Designing a minibinder against an abortive phage infection protein

The target is an abortive phage infection protein from Bacillota: MYYNNENKNFKNVRKTIMVYDYIMNNYENGDPIFLSDLPGNSRDYLRQEMKKLVDDGKLERLYNGVYYLSYLTILGTKGHISIDKYLDKKYLCINGKVSGYITGLMLANTYGFTTQNPACYEICSNEATTKQRKRKIDGNTIIVYKPVTEVTEKNKSALQFLDLMSTIDKYSEVSGAELSAKIKKFADTEKVDFSLVQKYLPLYPDKVYRNIYNGGLMGELV

The starting binder is: SRKEYKEIYDEIFEFWLDNFKLYDVIKKNPDKYSKKDRKKVKKRLQEINELYEELMESERRDRDRGDDDDDDFDRFRRLLRLLRRL

Co-folded model of the target and the binder:
């Protein structure tokens, strides 16, 4: 009944919290709002309240269970979800834990191996249930890949490095010593653990060995 | 020239790959291979890497000077053959 019964009082407080007031205090414009992250005991109640807020023009519904605040940009145009925040929360850092990484052409472009602009987001995530899935989210094309092993804080950069080496021959606009220098800079910047690279390397196609060799990094694997 | 460098790089790669895969097998089977076996293959991998780096530096110098040194190609092939004997 006293402080030892805080669970009972907490549940009562959660039942009386106005859903919109909670959203306004905890979310910013463009933030994804996942129904599963909202407090409350009744999913049916929360769905009903979210529907009211969408009908009132206070929220936009992206799809079942995912929303964002309705807002206008400083140009007076209709605001959209932040795709980067959506990907981060859904795939890359789930519940505060590293769960995935950026890969593919997007990765190569981000680190300066190519000037080609990616037409889609490519990510590798523990959330993946199939080898590859294409999704379209608020007009953005996302390709989600299943990792060769569970992604963690400790191994993310090693797995990302191996993905880069899987495709660098296809995407790199540089070669020779310049390519080697860029790969070494990536590995240093991302703190790639080459003992983990060596551990996971047999899970990757044989071309990865040659790409690491051509990048001048074979000495890191001993 | 560029063809000669590519051929030597390819020879070094094949030798490296064979030894790297052997090293991995040795590390994963410590009850079947001695520590001496492991050190021997590790040393060979280090020497292959040193040869690769010398070849890359030779290629860089040729590019900067704008000429090829054909004696270097024979030297690298001889060094690689010596490493295969160890």
């Amino acid at each position: 009944m006293y402080y030892n019964n805080e669970n009972k009082n907490f549940k009562n407080v959660r039942k009386t919290i106005m859903v919109y007031d909670y959203i306004m205090n905890n979310y910013e414009n463009g933030d994804p709002i996942f129904l599963s992250d909202l407090p409350g005991n009744s999913r049916d109640y929360l769905r009903q309240e979210m529907k009211k807020l969408v009908d009132d023009g206070k929220l936009e519904r992206l799809y079942n269970g995912v929303y964002y605040l309705s807002y206008l940009t400083i140009l007076g145009t209709k605001g959209h979800i932040s795709i980067d925040k959506y990907l981060d929360k859904k795939y890359l850092c789930i519940n505060g834990k590293v769960s995935g990484y950026i890969t593919g052409l997007m990765l190569a472009n981000t680190y300066g191996f190519t000037t080609q602009n990616p037409a889609c987001y490519e990510i590798c995530s523990n959330e993946a249930t199939t080898k590859q899935r294409k999704r379209k989210i608020d007009g953005n094309t996302i390709i989600v890949y299943k990792p060769v092993t569970e992604v963690t804080e400790k191994n993310k950069s090693a797995l990302q490095f191996l993905d880069l080496m899987s495709t660098i021959d296809k995407y790199s606009e540089v070669s020779g010593a310049e390519l080697s220098a860029k790969i070494k800079k990536f590995a240093d910047t991302e703190k790639v653990d080459f003992s983990l690279v060596q551990k996971y390397l047999p899970l990757y196609p044989d071309k990865v060995y040659r790409n690491i060799y051509n990048g001048g990094l074979m000495g890191e694997l001993v | 020239s560029r063809k000669e460098y590519k051929e030597i790089y390819d020879e070094i790669f094949e030798f490296w790959l064979d030894n790297f895969k052997l090293y991995d097998v040795i590390k994963k089977n410590p009850d079947k291979y001695s520590k001496k076996d492991r050190k021997k293959v590790k040393k060979r991998l280090q020497e292959i890497n040193e040869l690769y780096e010398e070849l890359m530096e030779s290629e860089r110098r040729d590019r900067d000077r704008g000429d090829d040194d054909d004696d270097d190609f024979d030297r690298f092939r001889r060094l690689l053959r010596l490493l295969r004997r160890l």

All structures and binding outcomes described here are computed predictions, and none has been checked by experiment.

Round 1. Binder Asn49, which rests against target Met218 from helix 2, is changed to Arg. Predicted affinity stays about the same, and the starting design is retained. The arginine keeps that contact and hydrogen bonds to the backbone of target Gly219, but binder Lys27 loses its bond to target Gln198, so gains and losses may cancel.

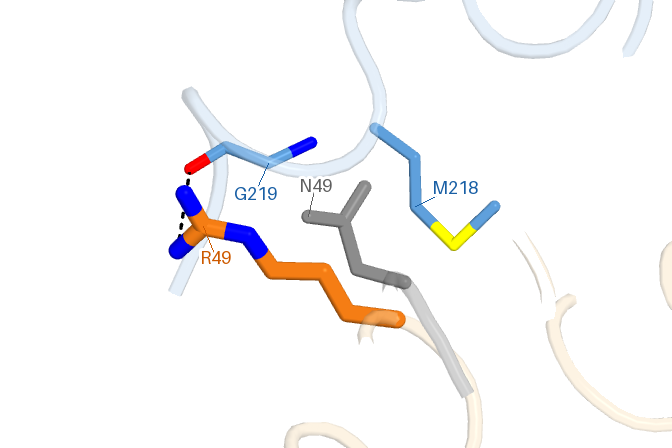
Asn49 to Arg beside target Met218 and Gly219, with the old side chain gray, the new one orange and target residues blue. The close-ups each come from a single predicted structure, whose polar contacts are dashed; the text follows the consensus of the predictions, so the two can differ.

Round 2. Phe13 to Ile replaces a helix 1 ring that lies against target Tyr209, Arg210 and Tyr213. Predicted affinity falls, and Phe13 stays. The variant cannot be placed reliably on the target; a shorter, branched side chain probably covers these residues less well than a flat ring.

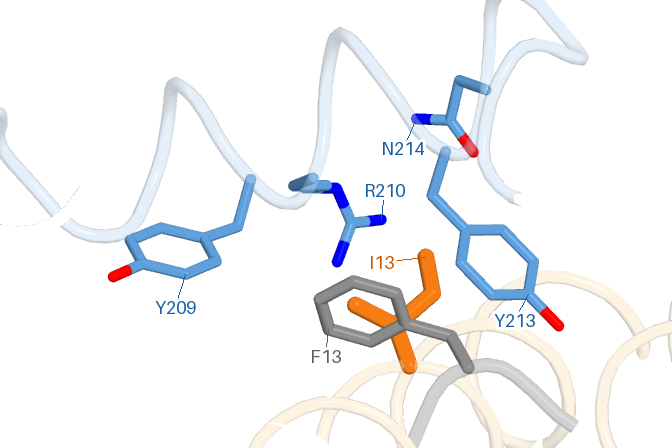
Phe13 to Ile, with target Tyr209, Arg210, Tyr213 and Asn214.

Round 3. Phe13 to Tyr, Trp16 to Leu and Tyr52 to Asp come together. Alongside the Phe13 contacts, binder Trp16 touches target Tyr209, Met218 and Leu221, while binder Tyr52 meets target Tyr213, Gly216 and Met218. The combination is predicted to weaken binding and is dropped. No dependable complex emerges. Removing two large rings is a plausible cause, although the individual effects are not separated.

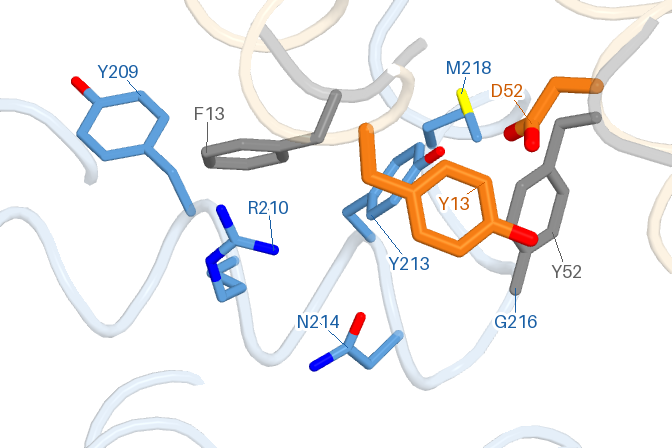
Tyr52 to Asp and Phe13 to Tyr, overlaid on the earlier design's pose near target Tyr209, Arg210, Tyr213 and Met218.

Round 4. Tyr9 to Arg and Tyr23 to Glu both alter helix 1. The backbone of binder Tyr9 hydrogen bonds to target Tyr213, and binder Tyr23 only grazes target Gln198. Predicted affinity falls, so both tyrosines remain. The variant's position is uncertain, leaving no contacts to explain the result.

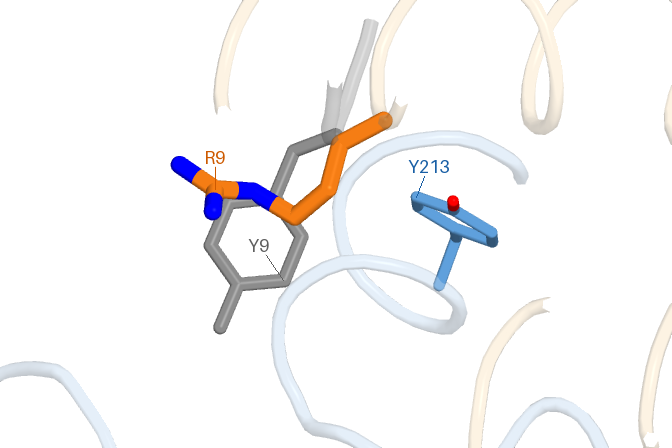
Tyr9 to Arg, next to target Tyr213.

Round 5. Tyr9 to Leu, at the same contact with target Tyr213, is paired with Lys21 to Tyr, where the lysine brushes target Asp206. The pair is predicted to weaken binding relative to the starting design and is discarded. The model gives no trustworthy arrangement, and either substitution could be responsible.

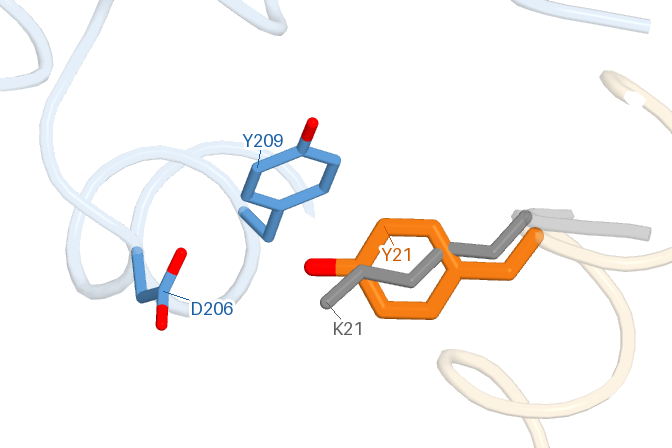
Lys21 to Tyr, with target Asp206 and Tyr209.

Round 6. Phe13 to Tyr is combined with Leu17 to Phe, one helical turn away; both original residues touch target Tyr209. Predicted affinity rises, making this the best design so far. Binder Tyr13 preserves the ring's contacts and adds a hydrogen bond to the backbone of target Arg210, while binder Phe17 reaches target Asp206 as well as Tyr209. Binder Trp16 and Lys21 also settle against target Tyr213 and Tyr209, respectively. The added hydroxyl and broader aromatic surface may both contribute.

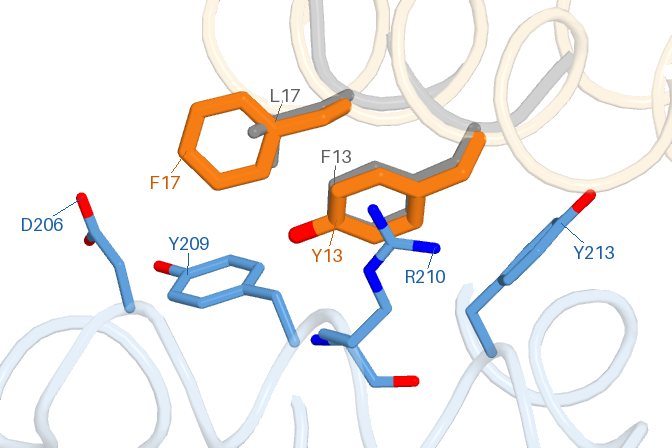
Phe13 to Tyr and Leu17 to Phe, with target Asp206, Tyr209, Arg210 and Tyr213.

Round 7. Ile12 to Met changes a helix 1 residue that leans on target Tyr213. This is predicted to strengthen binding and is carried forward. The methionine itself makes only light contact, but binder Glu14 recovers a salt bridge to target Arg210 seen in the starting design, and binder Tyr52 gains a hydrogen bond to the backbone of target Asn214. A flexible, unbranched side chain may let its neighbors seat better.

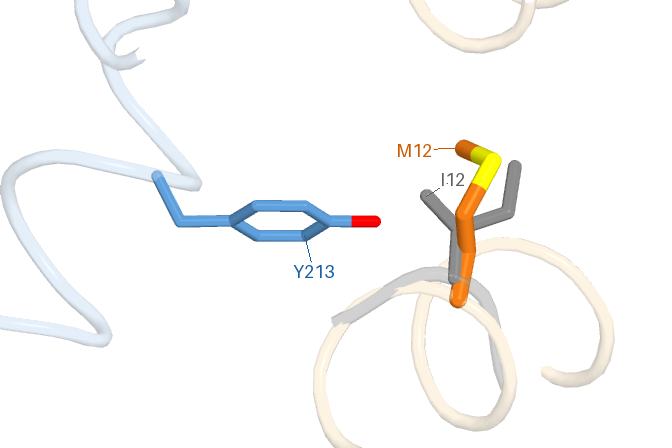
Ile12 to Met, beside target Tyr213.

Round 8. Asn29 to His and Asp68 to Lys affect binder loop residues with no lasting target contact. Predicted affinity falls, and neither is kept. The new residues also stay off the target, while binder Phe20 loses touch with target Gln198. Any effect is presumably indirect.

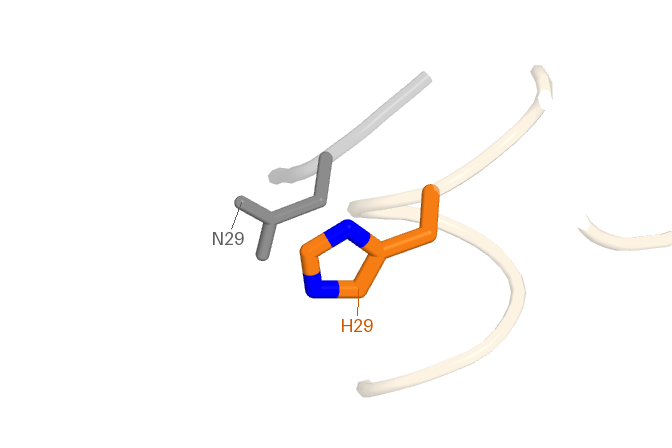
Asn29 to His, with no target residue near enough to draw.

Round 9. Leu45 to Phe and Asn49 to Ser both lie in helix 2. The leucine touches target Val222; the asparagine touches target Met218 and, in the best design so far, hydrogen bonds to the backbone of target Gly219. Predicted affinity falls sharply, and the pair is rejected. With no reliable complex to inspect, crowding by the ring and the shorter reach of serine are only possibilities.

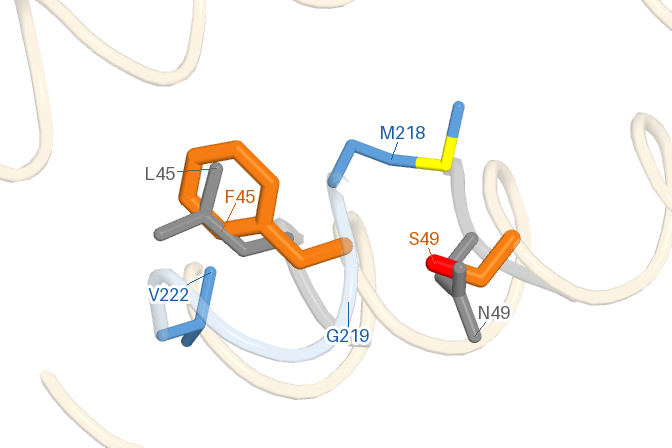
Leu45 to Phe and Asn49 to Ser, with target Met218, Gly219 and Val222.

Round 10. The substitutions are Phe20 to Tyr, Gln46 to Lys and Tyr52 to His. Binder Phe20 contacts target Gln198, Leu201, Tyr209 and Leu221, binder Gln46 skims target Val222, and binder Tyr52 lies across target Tyr213, Gly216 and Met218. Together they are predicted to strengthen binding, and all three enter the best design so far. Tyr20 keeps its partners except target Gln198, and Lys46 makes no stable contact. His52 still touches target Tyr213 and Met218 and bonds to the Tyr213 backbone, but releases target Asn214 and Gly216. Binder Tyr23 now meets target Val222. The rings may fit better overall, but no single substitution can be credited.

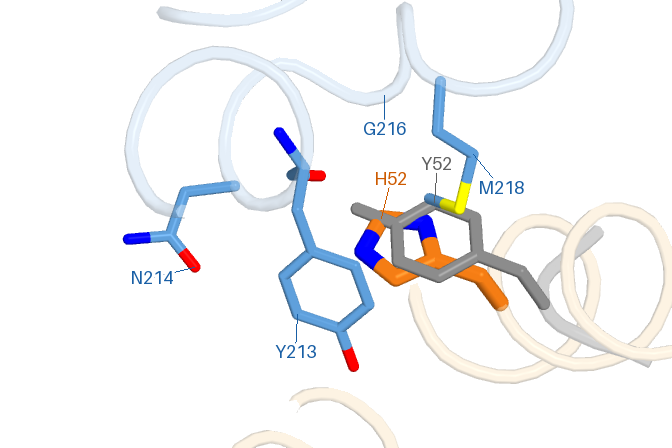
Tyr52 to His, with target Tyr213, Asn214, Gly216 and Met218.

Round 11. Arg2 to Glu and Asp24 to Gln replace helix 1 residues that do not consistently reach the target. Predicted affinity falls, so both are set aside. Glu2 stays clear, and Gln24 hydrogen bonds to target Gln198. However, binder Tyr13 and Lys21 lose their respective hydrogen bonds to target Arg210 and Tyr209, and binder Tyr20 leaves target Leu201. These losses may outweigh the new bond.

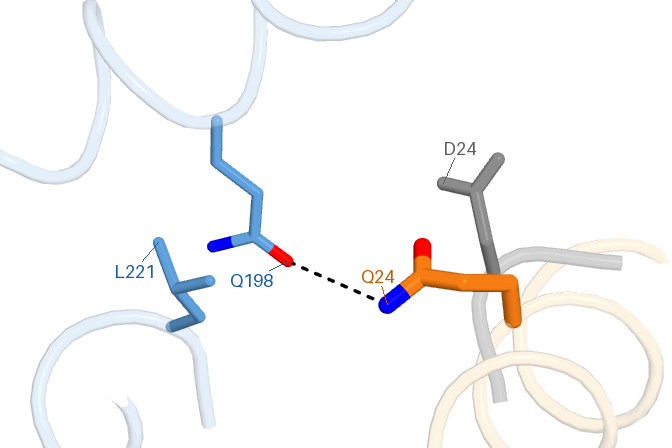
Asp24 to Gln, with target Gln198 and Leu221.

Round 12. Lys21 to Asn shortens a binder side chain that now both lies along target Tyr209 and hydrogen bonds to it. The substitution is predicted to weaken binding greatly, and Lys21 stays. Asn21 has no steady partner, and binder Tyr20 loses target Leu201, although binder Glu53 gains a salt bridge to target Lys184. Asparagine probably lacks the length to supply both a hydrocarbon surface and a polar tip here.

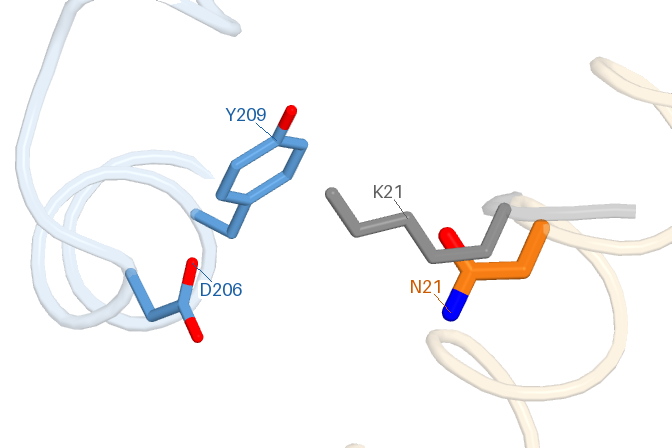
Lys21 to Asn, near target Asp206 and Tyr209.

Round 13. Tyr9 to Phe, Asp24 to Gln and Lys42 to Val are made together. Binder Tyr9 bonds through its backbone to target Tyr213, binder Asp24 has no regular partner, and binder Lys42 touches target Val222. Predicted affinity falls, and the set is dropped. Phe9 and Val42 preserve the old contacts, and Gln24 bonds to target Gln198. The losses of round 11 recur, which casts suspicion on the shared substitution.

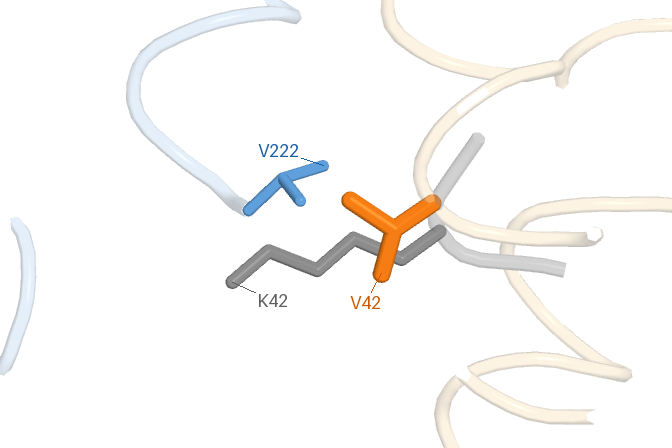
Lys42 to Val, beside target Val222.

Round 14. Lys6 to Glu reverses a charge early in helix 1, where the lysine has no persistent target contact. It is predicted to weaken binding and is not adopted. Glu6 has no such contact either, so the contacts do not explain the outcome.

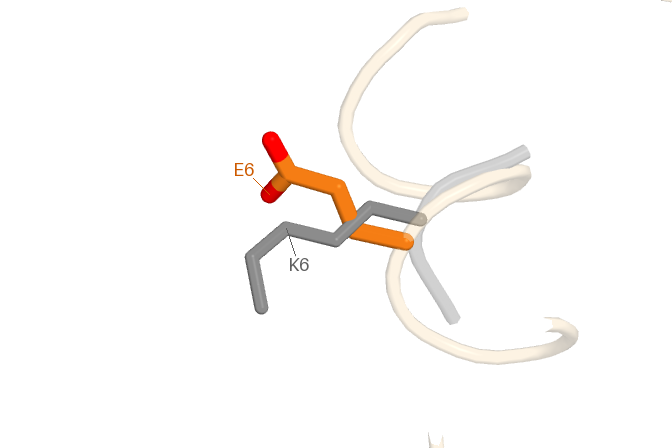
Lys6 to Glu, with no target residue close enough to show.

Round 15. Asp24 to Gln is now made alone, replacing the binder's unengaged aspartate. Predicted affinity falls, and Asp24 remains. The glutamine only grazes target Gln198 and Leu221, while binder Tyr20 loses target Leu201 and binder Lys21 loses target Tyr209. This substitution is therefore unfavorable by itself, probably because it unsettles the neighboring turn of helix 1.

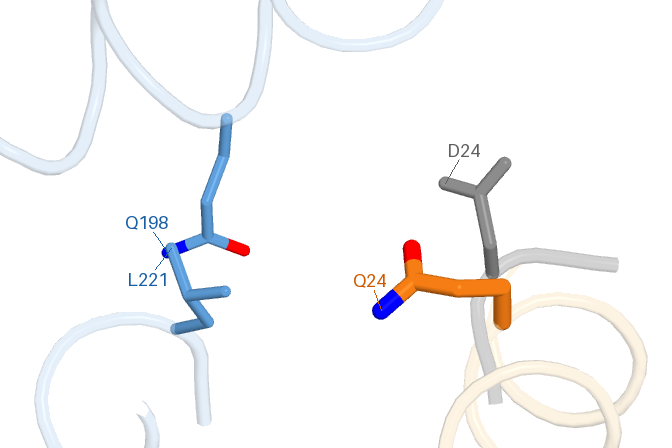
Asp24 to Gln, near target Gln198 and Leu221.

Round 16. Tyr9 to Asn, Phe17 to Asn and Lys27 to Ala alter residues that contact target Tyr213, Tyr209 and Gln198, respectively. The trio is predicted to weaken binding and is discarded. Asn9 adds hydrogen bonds to target Tyr213 and Asn214, but Asn17 scarcely reaches target Tyr209, Ala27 makes no steady contact, and binder Lys21 loses its hydrogen bond. The losses around target Tyr209 and Gln198 plausibly exceed the gains.

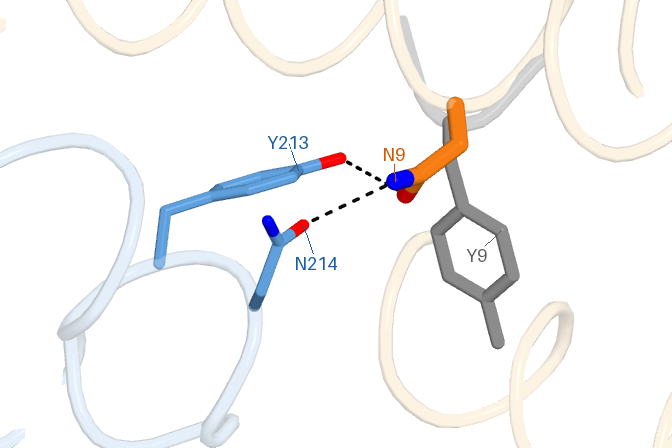
Tyr9 to Asn, with target Tyr213 and Asn214.

Round 17. Arg60 to Glu reverses a helix 2 charge that has no stable target partner. Predicted affinity is essentially unchanged, and the best design so far stands. Glu60 just brushes target Ala177, suggesting a peripheral position where charge matters little.

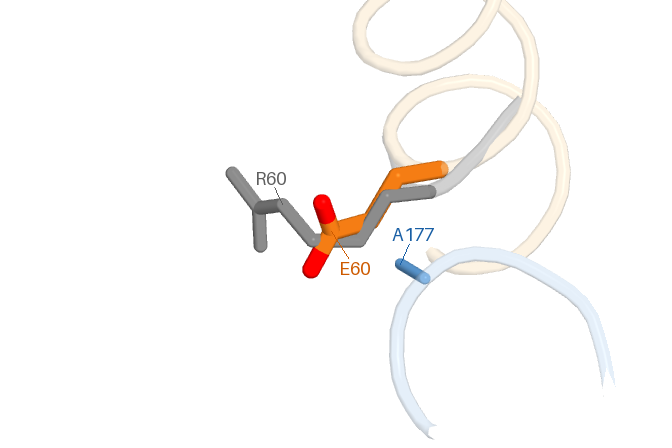
Arg60 to Glu, beside target Ala177.

Round 18. Trp16 to Asp replaces a binder ring system that spans target Tyr209, Tyr213, Met218 and Leu221. Predicted affinity falls steeply, and Trp16 is retained. The variant has no convincing placement. A small, charged side chain would likely leave this nonpolar patch unfilled and be costly to bury.

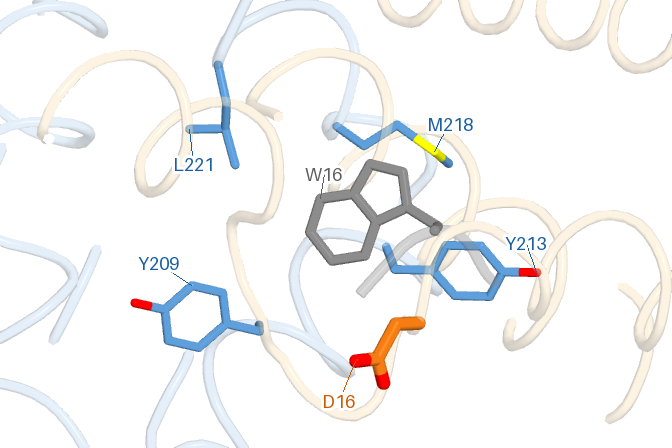
Trp16 to Asp, overlaid on the earlier design's pose with target Tyr209, Tyr213, Met218 and Leu221.

The best design overall comes from round 10 and carries Ile12 to Met, Phe13 to Tyr, Leu17 to Phe, Phe20 to Tyr, Gln46 to Lys and Tyr52 to His. Its interface is modeled with confidence, and its predicted affinity is far above that of the start. Its sequence is: SRKEYKEIYDEMYEFWFDNYKLYDVIKKNPDKYSKKDRKKVKKRLKEINELHEELMESERRDRDRGDDDDDDFDRFRRLLRLLRRL

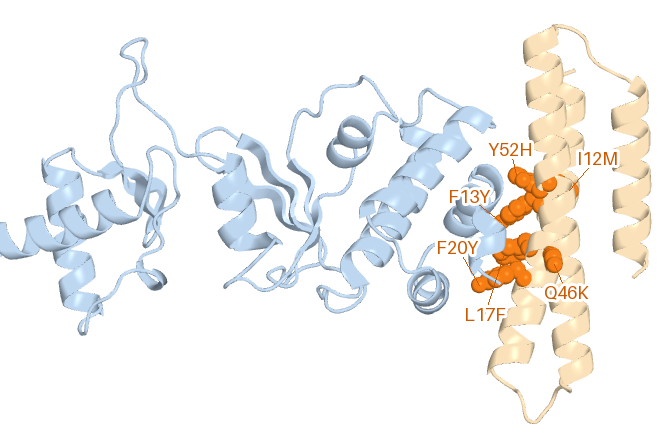
The whole final complex, with the target pale blue, the binder pale orange and side chains that differ from the start as orange spheres.

Against this target, the predictions favor an aromatic face on binder helix 1. Tyr13, Trp16, Phe17 and Tyr20 together cover target Leu201, Tyr209, Arg210, Tyr213, Met218 and Leu221, and single substitutions support the need for rings at positions 13 and 16. Beside this face, the models prefer flexible Met at binder position 12 and long Lys at 21. Polar contacts frame it: binder Asp10 and Glu14 pair with target Arg210, and binder Lys27 bonds to target Gln198. From helix 2, His52 offers a hydrogen-bonding ring to target Tyr213 and joins Asn49 on target Met218, while binder Lys42 and Leu45 join Tyr23 of helix 1 around target Val222.

The predictions argue against shrinking the central rings, putting an acid at binder position 16, shortening Lys21, or introducing Gln24 or Glu6. They also strongly disfavor Phe45 combined with Ser49. An added hydrogen bond appears worthwhile only when the existing packing around target Tyr209 and Tyr213 survives.